The target was a bacterial ferredoxin.

Target sequence: MADSQLPLLITVDRSKCCGYTLCAAEGPDVYSIDDAGYAVAPESVPTELEAQACRGAEACPDSAITVRRADAGE

Starting antibody Fv: VH: QVQLVQSGAEVKKPGASVKVSCKASGYTFTKSVINWVRQAPGQGLEWMGWIIPKYGITNYAQKVQGRVTMTADTSTSTAYMDLRSLRSDDTAVYYCARHDPWSGTPGMDVWGQGTTVTVSS VL: DIVMTQTPLSLSVTPGQPASISCKSSQSLDRSEDNTPLYWYLQKPGQPPQLLIYKVSNRFSGVPDRFSGSGSGTDFTLKISRVEAEDVGIYYCMQKLPRSTTFGQGTKVEIK

Modelled complex:
């Protein structure tokens, strides 16, 4: 009974980050904020955190956070 | 119309506190960032910090960190800036200014009329 | 904090002539092509500041096309192609990186 769903991958583009920390407000168990004020995320998240990952990414006005499902070659 | 209306002028003694209010109308208060900017007489603009009213998240300028508290009351669409332990060099006009990053305009596009705070013995 | 340095601090212009204001940051503000966080504000006498230019070169709504912004890295410029009486005031550049927002010292523009 292998895991039937590949992980959700997160990319943060620092050059677009708005710095208002909205991603961490909506996804506090996924996103953190570094000392300079930029969003930080793990490369992937477990299934129970996927909703937070998506909410945090959607909260960013500048679309600095991209969330996608990994494909089989990753 | 989008407006920010601030409380009236204040005269304070050194060591006191001041709380300036900024009431928003004409837009969704919880979909904005409220900045506070001050201007000492004859001098330039100095950013003090911002608050995100929806979450109460704040970011303060280092110069005023520890003396300033910014709050927001979403039920009255009002932001507040409380500056404590006042000194004579806190004498300034204090502005609130809205930034709506969700509208694609990434600047402080609406400003309050300003509140003069005078700190003198 | 990032220091924003404006030159000149004062500018006296004959009506109808161009004006140019320089703003230099103590470190690069470069980001993605359209997201450099450099802004220009005008404070007319007795008024609160008003937004003129956002993200280097974008005119805010209602700003006349005689105002233009340009630059990259640490060097930014506001130009007024033909100065009019209503353009009198103090011009400020501002940077807005995460956790850091700073204004330049201001450039006072007057009509001579």
């Amino acid at each position: 009974m292998a895991d039937s769903q590949l992980p959700l991958l997160i990319t943060v583009d620092r050059s677009k980050c708005c710095g208002y920390t909205l991603c961490a407000a909506e996804g506090p168990d996924v996103y953190s904020i570094d000392d300079a004020g930029y969003a930080v995320a793990p490369e992937s998240v477990p299934t129970e955190l996927e909703a937070q990952a998506c909410r945090g990414a959607e909260a960013c006005p500048d679309s600095a956070i991209t969330v996608r499902r990994a494909d089989a070659g990753e | 119309q989008v407006q920010l209306v601030q409380s009236g002028a204040e005269v304070k003694k050194p060591g006191a506190s001041v709380k300036v209010s900024c009431k928003a109308s004409g837009y969704t208060f919880t979909k904005s960032v409220i900045n506070w900017v001050r201007q000492a007489p004859g001098q330039g603009l100095e950013w003090m910090g911002w608050i995100i009213p929806k979450y109460g998240i704040t970011n303060y300028a280092q110069k005023v960190q520890g003396r300033v508290t910014m709050t927001a009351d979403t039920s009255t669409s009002t932001a507040y800036m409380d500056l404590r332990s006042l000194r004579s060099d806190d004498t300034a006009v204090y502005y609130c200014a809205r930034h709506d990053p969700w509208s694609g305009t990434p600047g402080m596009d609406v400003w309050g009329q300003g509140t003069t705070v005078t700190v003198s013995s | 904090d990032i220091v924003m340095t404006q030159t000149p601090l004062s500018l006296s212009v004959t009506p109808g002539q161009p004006a140019s204001i320089s703003c230099k940051s103590s470190q690069s503000l470069d980001r993605s092509e359209d997201n450099t966080p450099l802004y220009w504000y005008l404070q007319k006498p007795g008024q609160p500041p008003q937004l003129l230019i956002y993200k280097v070169s974008n005119r805010f709504s209602g700003v006349p096309d005689r105002f233009s912004g340009s630059g990259s890295g640490t060097d930014f410029t506001l130009k007024i192609s033909r100065v009019e009486a209503e353009d009198v005031g103090i011009y400020y550049c501002m940077q807005k990186l995460p956790r850091s927002t700073t204004f330049g010292q201001g450039t006072k523009v007057e009509i001579k």

All structures and outcomes here were computed predictions, and none came from a measurement.

The first design carried L:Arg99→Asn in CDR-L3. (H: and L: mark the antibody's heavy and light chains, each numbered sequentially, and target residues have no prefix.) The arginine lay against Ala36 and Gly37. Introducing asparagine was predicted to leave binding intact, and the starting Fv remained the baseline, the best design so far. L:Asn99 kept Ala36, lost Gly37 and hydrogen-bonded to the backbone of Asp35 and Ala36, while L:Lys96 gained a bond to the Cys18 backbone. The new polar contacts may have roughly repaid the lost packing.

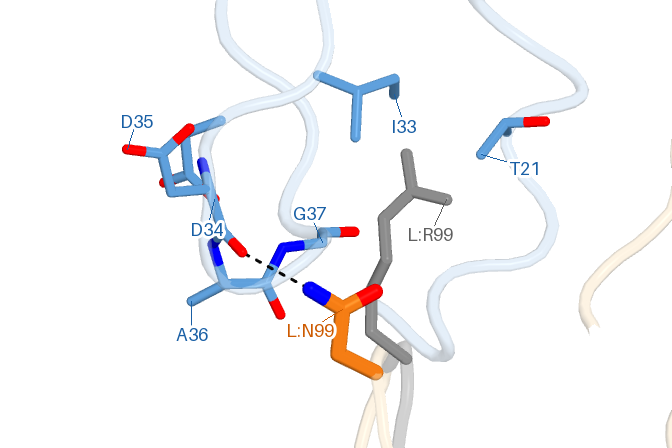
L:Arg99→Asn near Asp35, Ala36 and Gly37, with the old side chain in gray, the new one in orange and target residues in blue. In every panel, a dashed line is a polar contact in that particular model; the text follows the consensus of the predictions, so the two can differ.

The second design made the edit H:Ile57→Phe in CDR-H2, where isoleucine only grazed Thr21 and Ala25. Predicted binding moved downward, and the edit was dropped. The ring rested on Ala25, and H:Trp102 gained a hydrogen bond to the Ala59 backbone. These added contacts did not explain the loss, though a rigid ring may have been awkward to fit there.

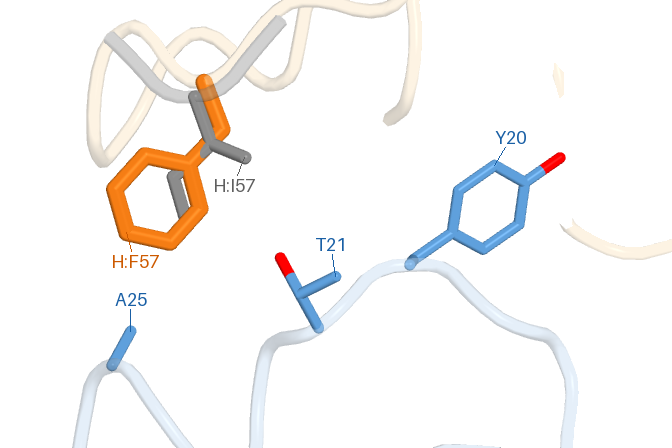
H:Ile57→Phe with target residues Tyr20, Thr21 and Ala25.

In CDR-L1, L:Ser32→Asp replaced a serine that brushed Ser15. Next to the baseline, this design was predicted to bind about equally well, so serine stayed. The aspartate packed against Ser15 and hydrogen-bonded to it, but also sat near the negatively charged Asp13, and L:Asn35 lost its bond to the Ser15 backbone. Repulsion and the lost bond plausibly cancelled the gain.

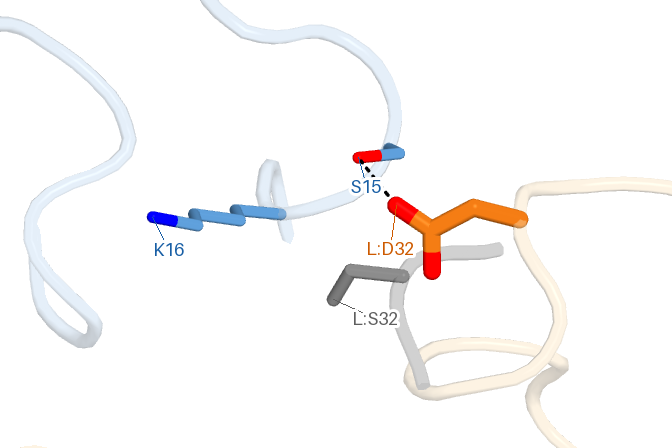
L:Ser32→Asp beside Ser15 and Lys16.

The edit L:Leu97→Val shortened a CDR-L3 side chain that had only slight contact with Tyr38. Introducing it left modelled binding about the same, and it was not kept. Valine had no lasting contact with the target. L:Pro98 gained packing on Cys18, while the bonds from L:Arg31 to the Arg14 backbone and from L:Asn35 to the Ser15 backbone disappeared. The leucine itself probably contributed little.

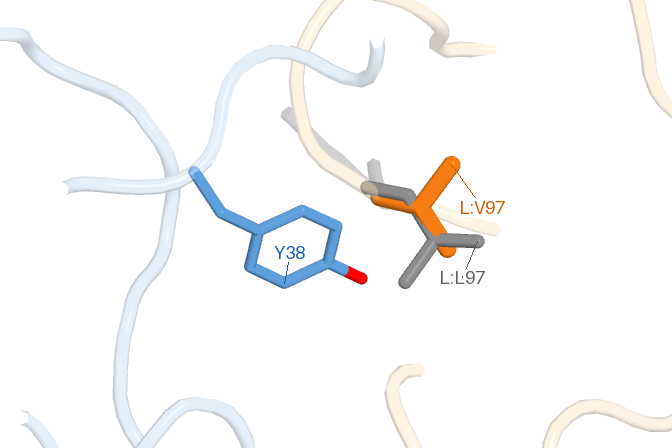
L:Leu97→Val and the target's Tyr38.

Next came H:Val33→Ile in CDR-H1, where valine sat against Tyr20. Predicted binding moved in neither direction, and the baseline stood. Isoleucine also sat against Tyr20, while L:Pro98 picked up Cys18 and H:Tyr55 lost its packing on Ala25. Adding a carbon while keeping valine's branch next to the backbone apparently did little for the fit.

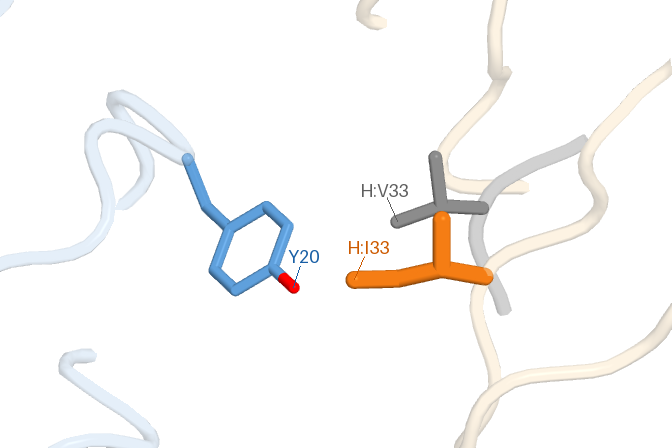
H:Val33→Ile beside Tyr20.

The edit H:Trp102→Leu changed a CDR-H3 residue that lay against Leu22 and Pro61. Compared with the baseline, the design was predicted to bind far worse, and tryptophan was retained. The antibody could not be placed reliably on the target, so no new contacts could be read. A likely inference was that this hydrophobic patch needed a broad, flat ring, which a smaller branched side chain could not imitate.

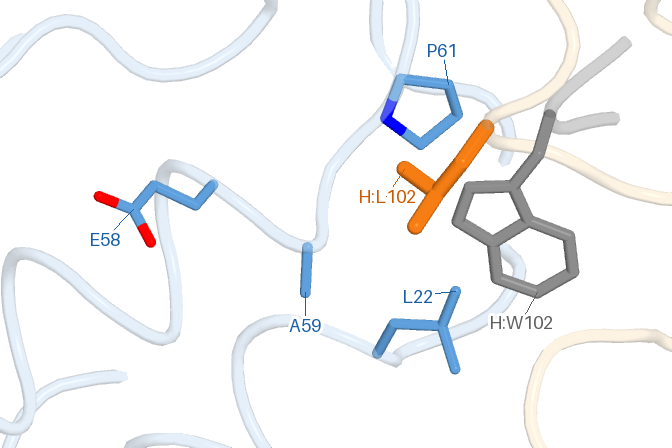
H:Trp102→Leu with Leu22, Ala59 and Pro61.

One position earlier, H:Pro101→Ile replaced a proline that touched Tyr20 and Pro61. Introducing isoleucine raised predicted binding, and this design became the baseline. H:Ile101 touched the same target residues. Elsewhere, L:Ser32 gained a hydrogen bond to Ser15 and L:Pro98 reached Cys18, while H:His99 stopped packing against Tyr20 and H:Trp102 against Pro61. Isoleucine may have filled the nonpolar space more fully, or removing proline's backbone constraint may have let the loop settle differently.

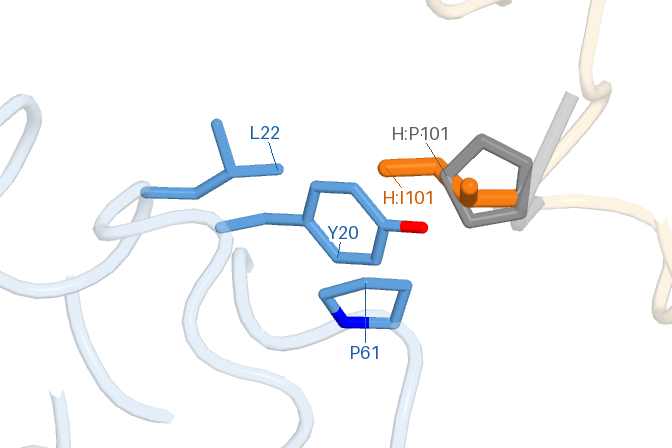
H:Pro101→Ile among Tyr20, Leu22 and Pro61.

On that background, H:His99→Val removed a CDR-H3 histidine that hydrogen-bonded to Tyr20. Computed binding showed no clear shift, and histidine stayed. Valine only skimmed Tyr20, and H:Trp102 regained Pro61. The hydrogen bond was perhaps worth little overall, since polar groups give up bonds to water in order to pair at an interface.

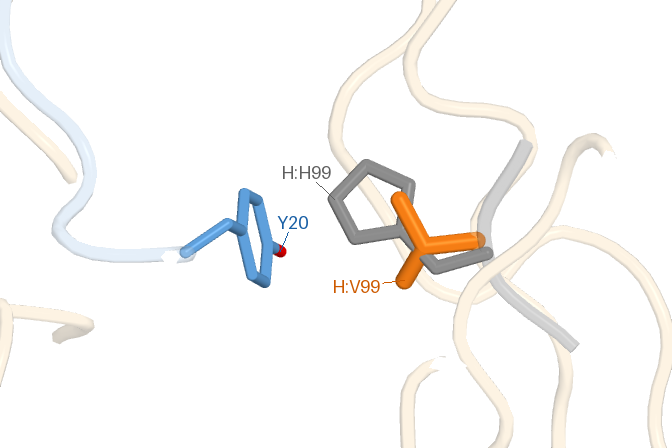
H:His99→Val and the target's Tyr20.

The design with L:Arg99→Lys returned to CDR-L3. In the current baseline, the arginine touched Ala36 and Gly37 and also hydrogen-bonded to the Asp34 backbone. The lysine design was expected to bind about as well as the baseline and was not carried forward. Lysine lost the hydrogen bond but lay along Asp35, Ala36 and Gly37. Together with the asparagine result, this suggested that the target's loop accepted several polar side chains without depending on a particular bond.

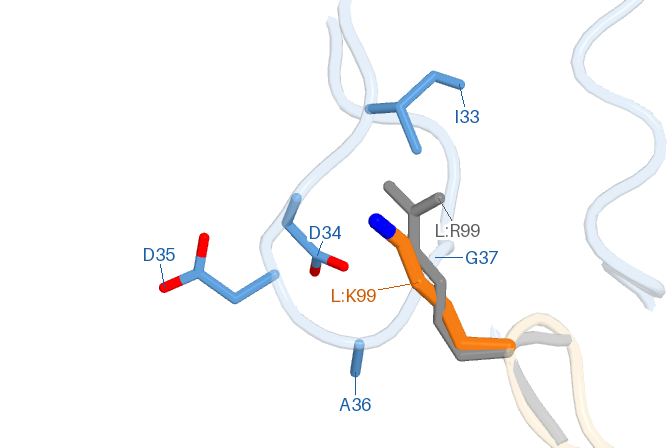
L:Arg99→Lys along the target stretch from Ile33 to Gly37.

The edit L:Arg31→Glu reversed a charge in CDR-L1. The arginine touched Ser15 and hydrogen-bonded to the backbone of Arg14, Ser15 and Cys17. Introducing glutamate lowered predicted binding, so arginine remained. L:Glu31 made no stable target contact, and L:Ser32 lost its bond to Ser15, although L:Lys96 gained one to Tyr20. Arginine can donate hydrogen bonds to backbone carbonyls and a charged glutamate cannot, which probably accounted for the loss.

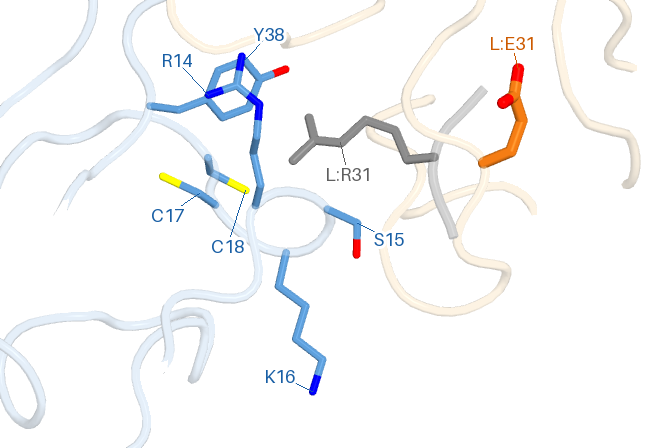
L:Arg31→Glu near Arg14, Ser15, Lys16 and Cys17.

Also in CDR-L1, L:Pro37→Leu changed a residue that had no consistent contact with the target. The direction of predicted binding was upward, and the edit joined H:Ile101 in the baseline. Leucine reached Cys18, while L:Arg31 gave up its bond to the Arg14 backbone. The longer nonpolar side chain probably covered surface that proline had left unused, enough to outweigh that bond.

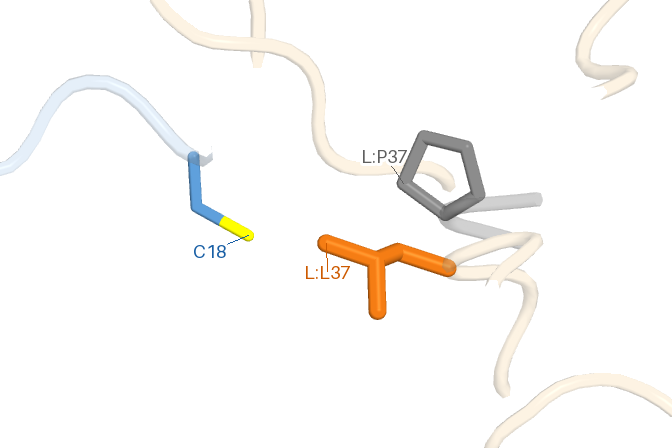
L:Pro37→Leu and the target's Cys18.

The following design carried H:Trp102→Phe, at a point when the tryptophan rested on Leu22. Set beside the baseline, it was predicted to bind equally well, and tryptophan stayed. Phenylalanine contacted both Leu22 and Pro61. Given the large predicted loss with leucine, the important feature seemed to be an aromatic face, with tryptophan's extra size and ring nitrogen dispensable.

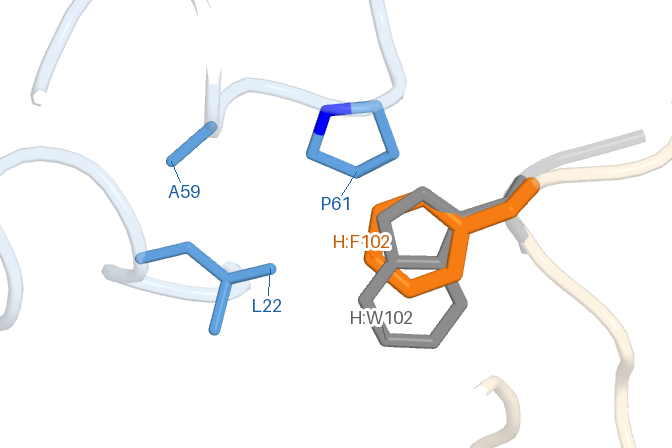
H:Trp102→Phe with Leu22, Ala59 and Pro61.

In CDR-L3, L:Pro98→Val replaced a proline that lay against Cys18, Gly19, Gly37 and Tyr38. Introducing valine weakened modelled binding, and the edit was discarded. Valine touched the same residues, but neighbouring L:Arg99 lost its packing on Ala36. Proline's ring may have held the loop in a shape suited to this surface, where glycines allow a close approach.

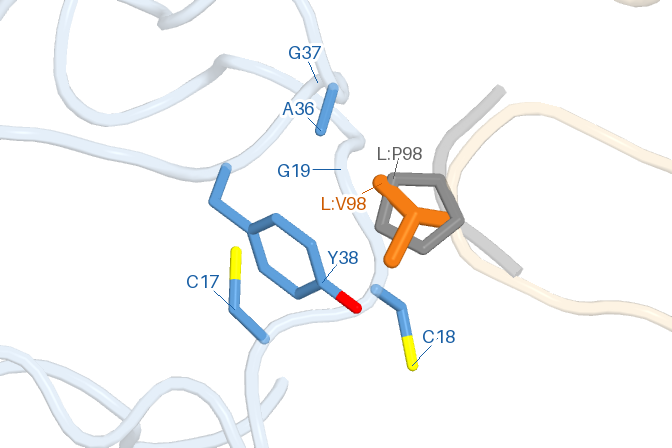
L:Pro98→Val among Cys18, Gly19, Gly37 and Tyr38.

The edit H:Ile57→Trp revisited CDR-H2, where isoleucine now made glancing contact with Tyr20, Thr21, Leu22 and Ala25. Predicted binding went sharply downward, and isoleucine was kept. Tryptophan pressed against Thr21, Ala24 and Ala25. Since phenylalanine had scored as a loss and the larger ring as a greater one, bulk here probably disturbed how the rest of the antibody sat, despite the added local contact.

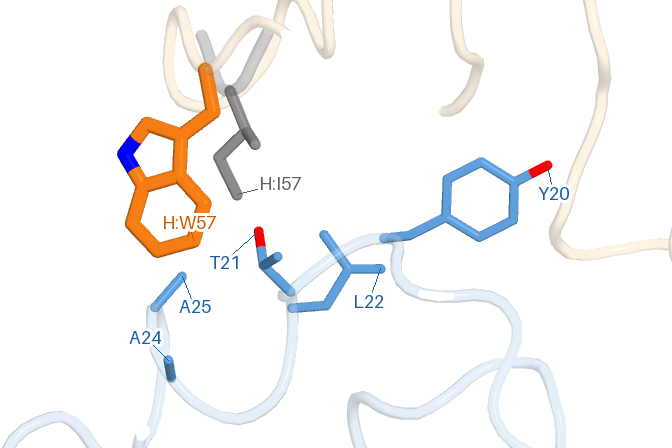
H:Ile57→Trp near Thr21, Ala24 and Ala25.

With L:Glu33→Asp, the next design shortened a CDR-L1 side chain that formed a salt bridge with Lys16. Relative to the baseline, it was predicted to bind about as well, and glutamate remained. Aspartate scarcely reached Lys16, and the bridge was gone. That ion pair probably added little, as is common when water competes for the charges.

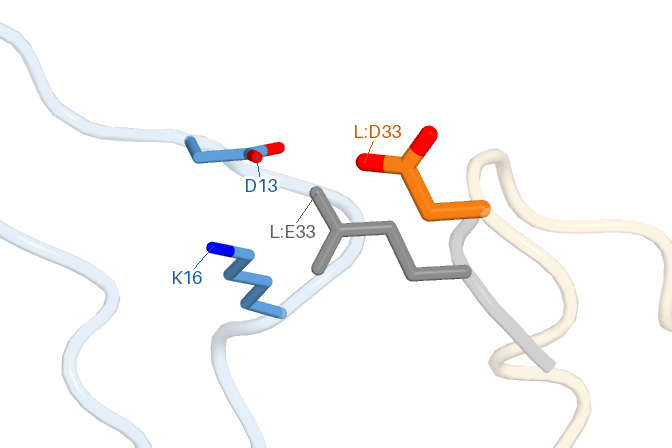
L:Glu33→Asp with Asp13 and Lys16.

The edit H:Val33→Leu again changed the CDR-H1 valine that touched Tyr20. Introducing leucine raised predicted binding, and the edit entered the baseline. Leucine also touched Tyr20, so the contacts alone did not explain the gain. Because the equally large isoleucine had made no difference on an earlier baseline, leucine's branch, set farther from the backbone, may have matched the ring better.

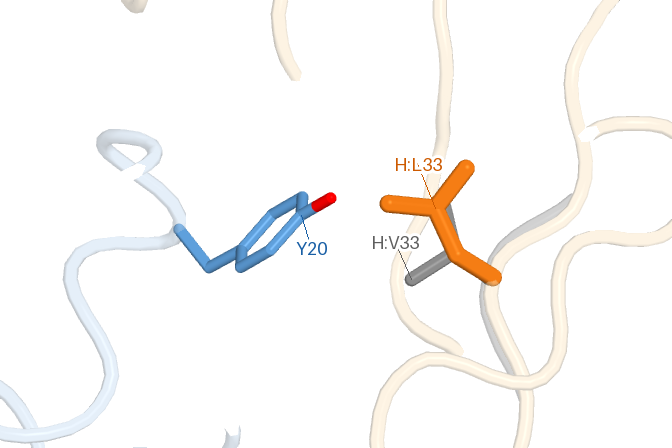
H:Val33→Leu beside Tyr20.

The best design overall combined H:Pro101→Ile, L:Pro37→Leu and H:Val33→Leu. It was predicted to bind far better than the starting Fv, with moderate confidence in the modelled interface.

Its sequence: VH: QVQLVQSGAEVKKPGASVKVSCKASGYTFTKSLINWVRQAPGQGLEWMGWIIPKYGITNYAQKVQGRVTMTADTSTSTAYMDLRSLRSDDTAVYYCARHDIWSGTPGMDVWGQGTTVTVSS VL: DIVMTQTPLSLSVTPGQPASISCKSSQSLDRSEDNTLLYWYLQKPGQPPQLLIYKVSNRFSGVPDRFSGSGSGTDFTLKISRVEAEDVGIYYCMQKLPRSTTFGQGTKVEIK

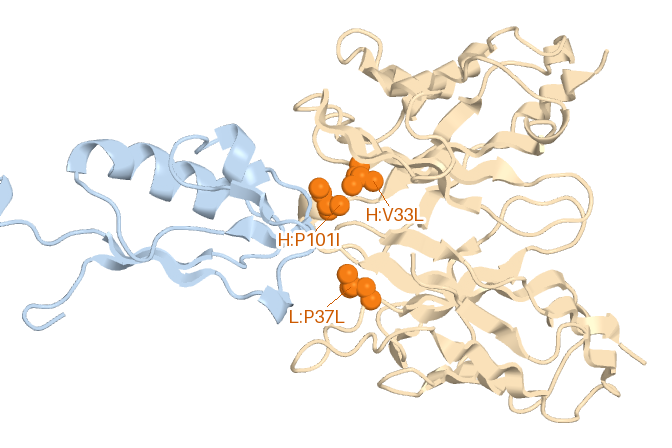
The whole final complex, with the target in pale blue, the antibody in pale orange and H:Leu33, H:Ile101 and L:Leu37 as orange spheres.

Taken together, the predictions favored a binder that surrounded Tyr20, Leu22 and Pro61 with well-fitted hydrophobic side chains. That meant leucine at H:33, isoleucine at H:101 and an aromatic ring, tryptophan or phenylalanine, at H:102. H:Trp50, H:Ile52, H:Tyr55 and L:Lys96 completed this patch, with H:Tyr55 also hydrogen-bonding to Glu26, but none of them was tested by an edit. In the light chain, the predictions favored arginine at L:31 to bond with the backbone of Ser15 and Cys17, leucine at L:37 to reach Cys18, and proline at L:98 against Gly19, Gly37 and Tyr38.

The substitutions tried at H:99, L:32, L:33, L:97 and L:99 made little predicted difference, even when a hydrogen bond or salt bridge came or went. What the predictions argued against was a bulky aromatic residue at H:57, leucine in place of the ring at H:102, an acid at L:31, and valine in place of the proline at L:98.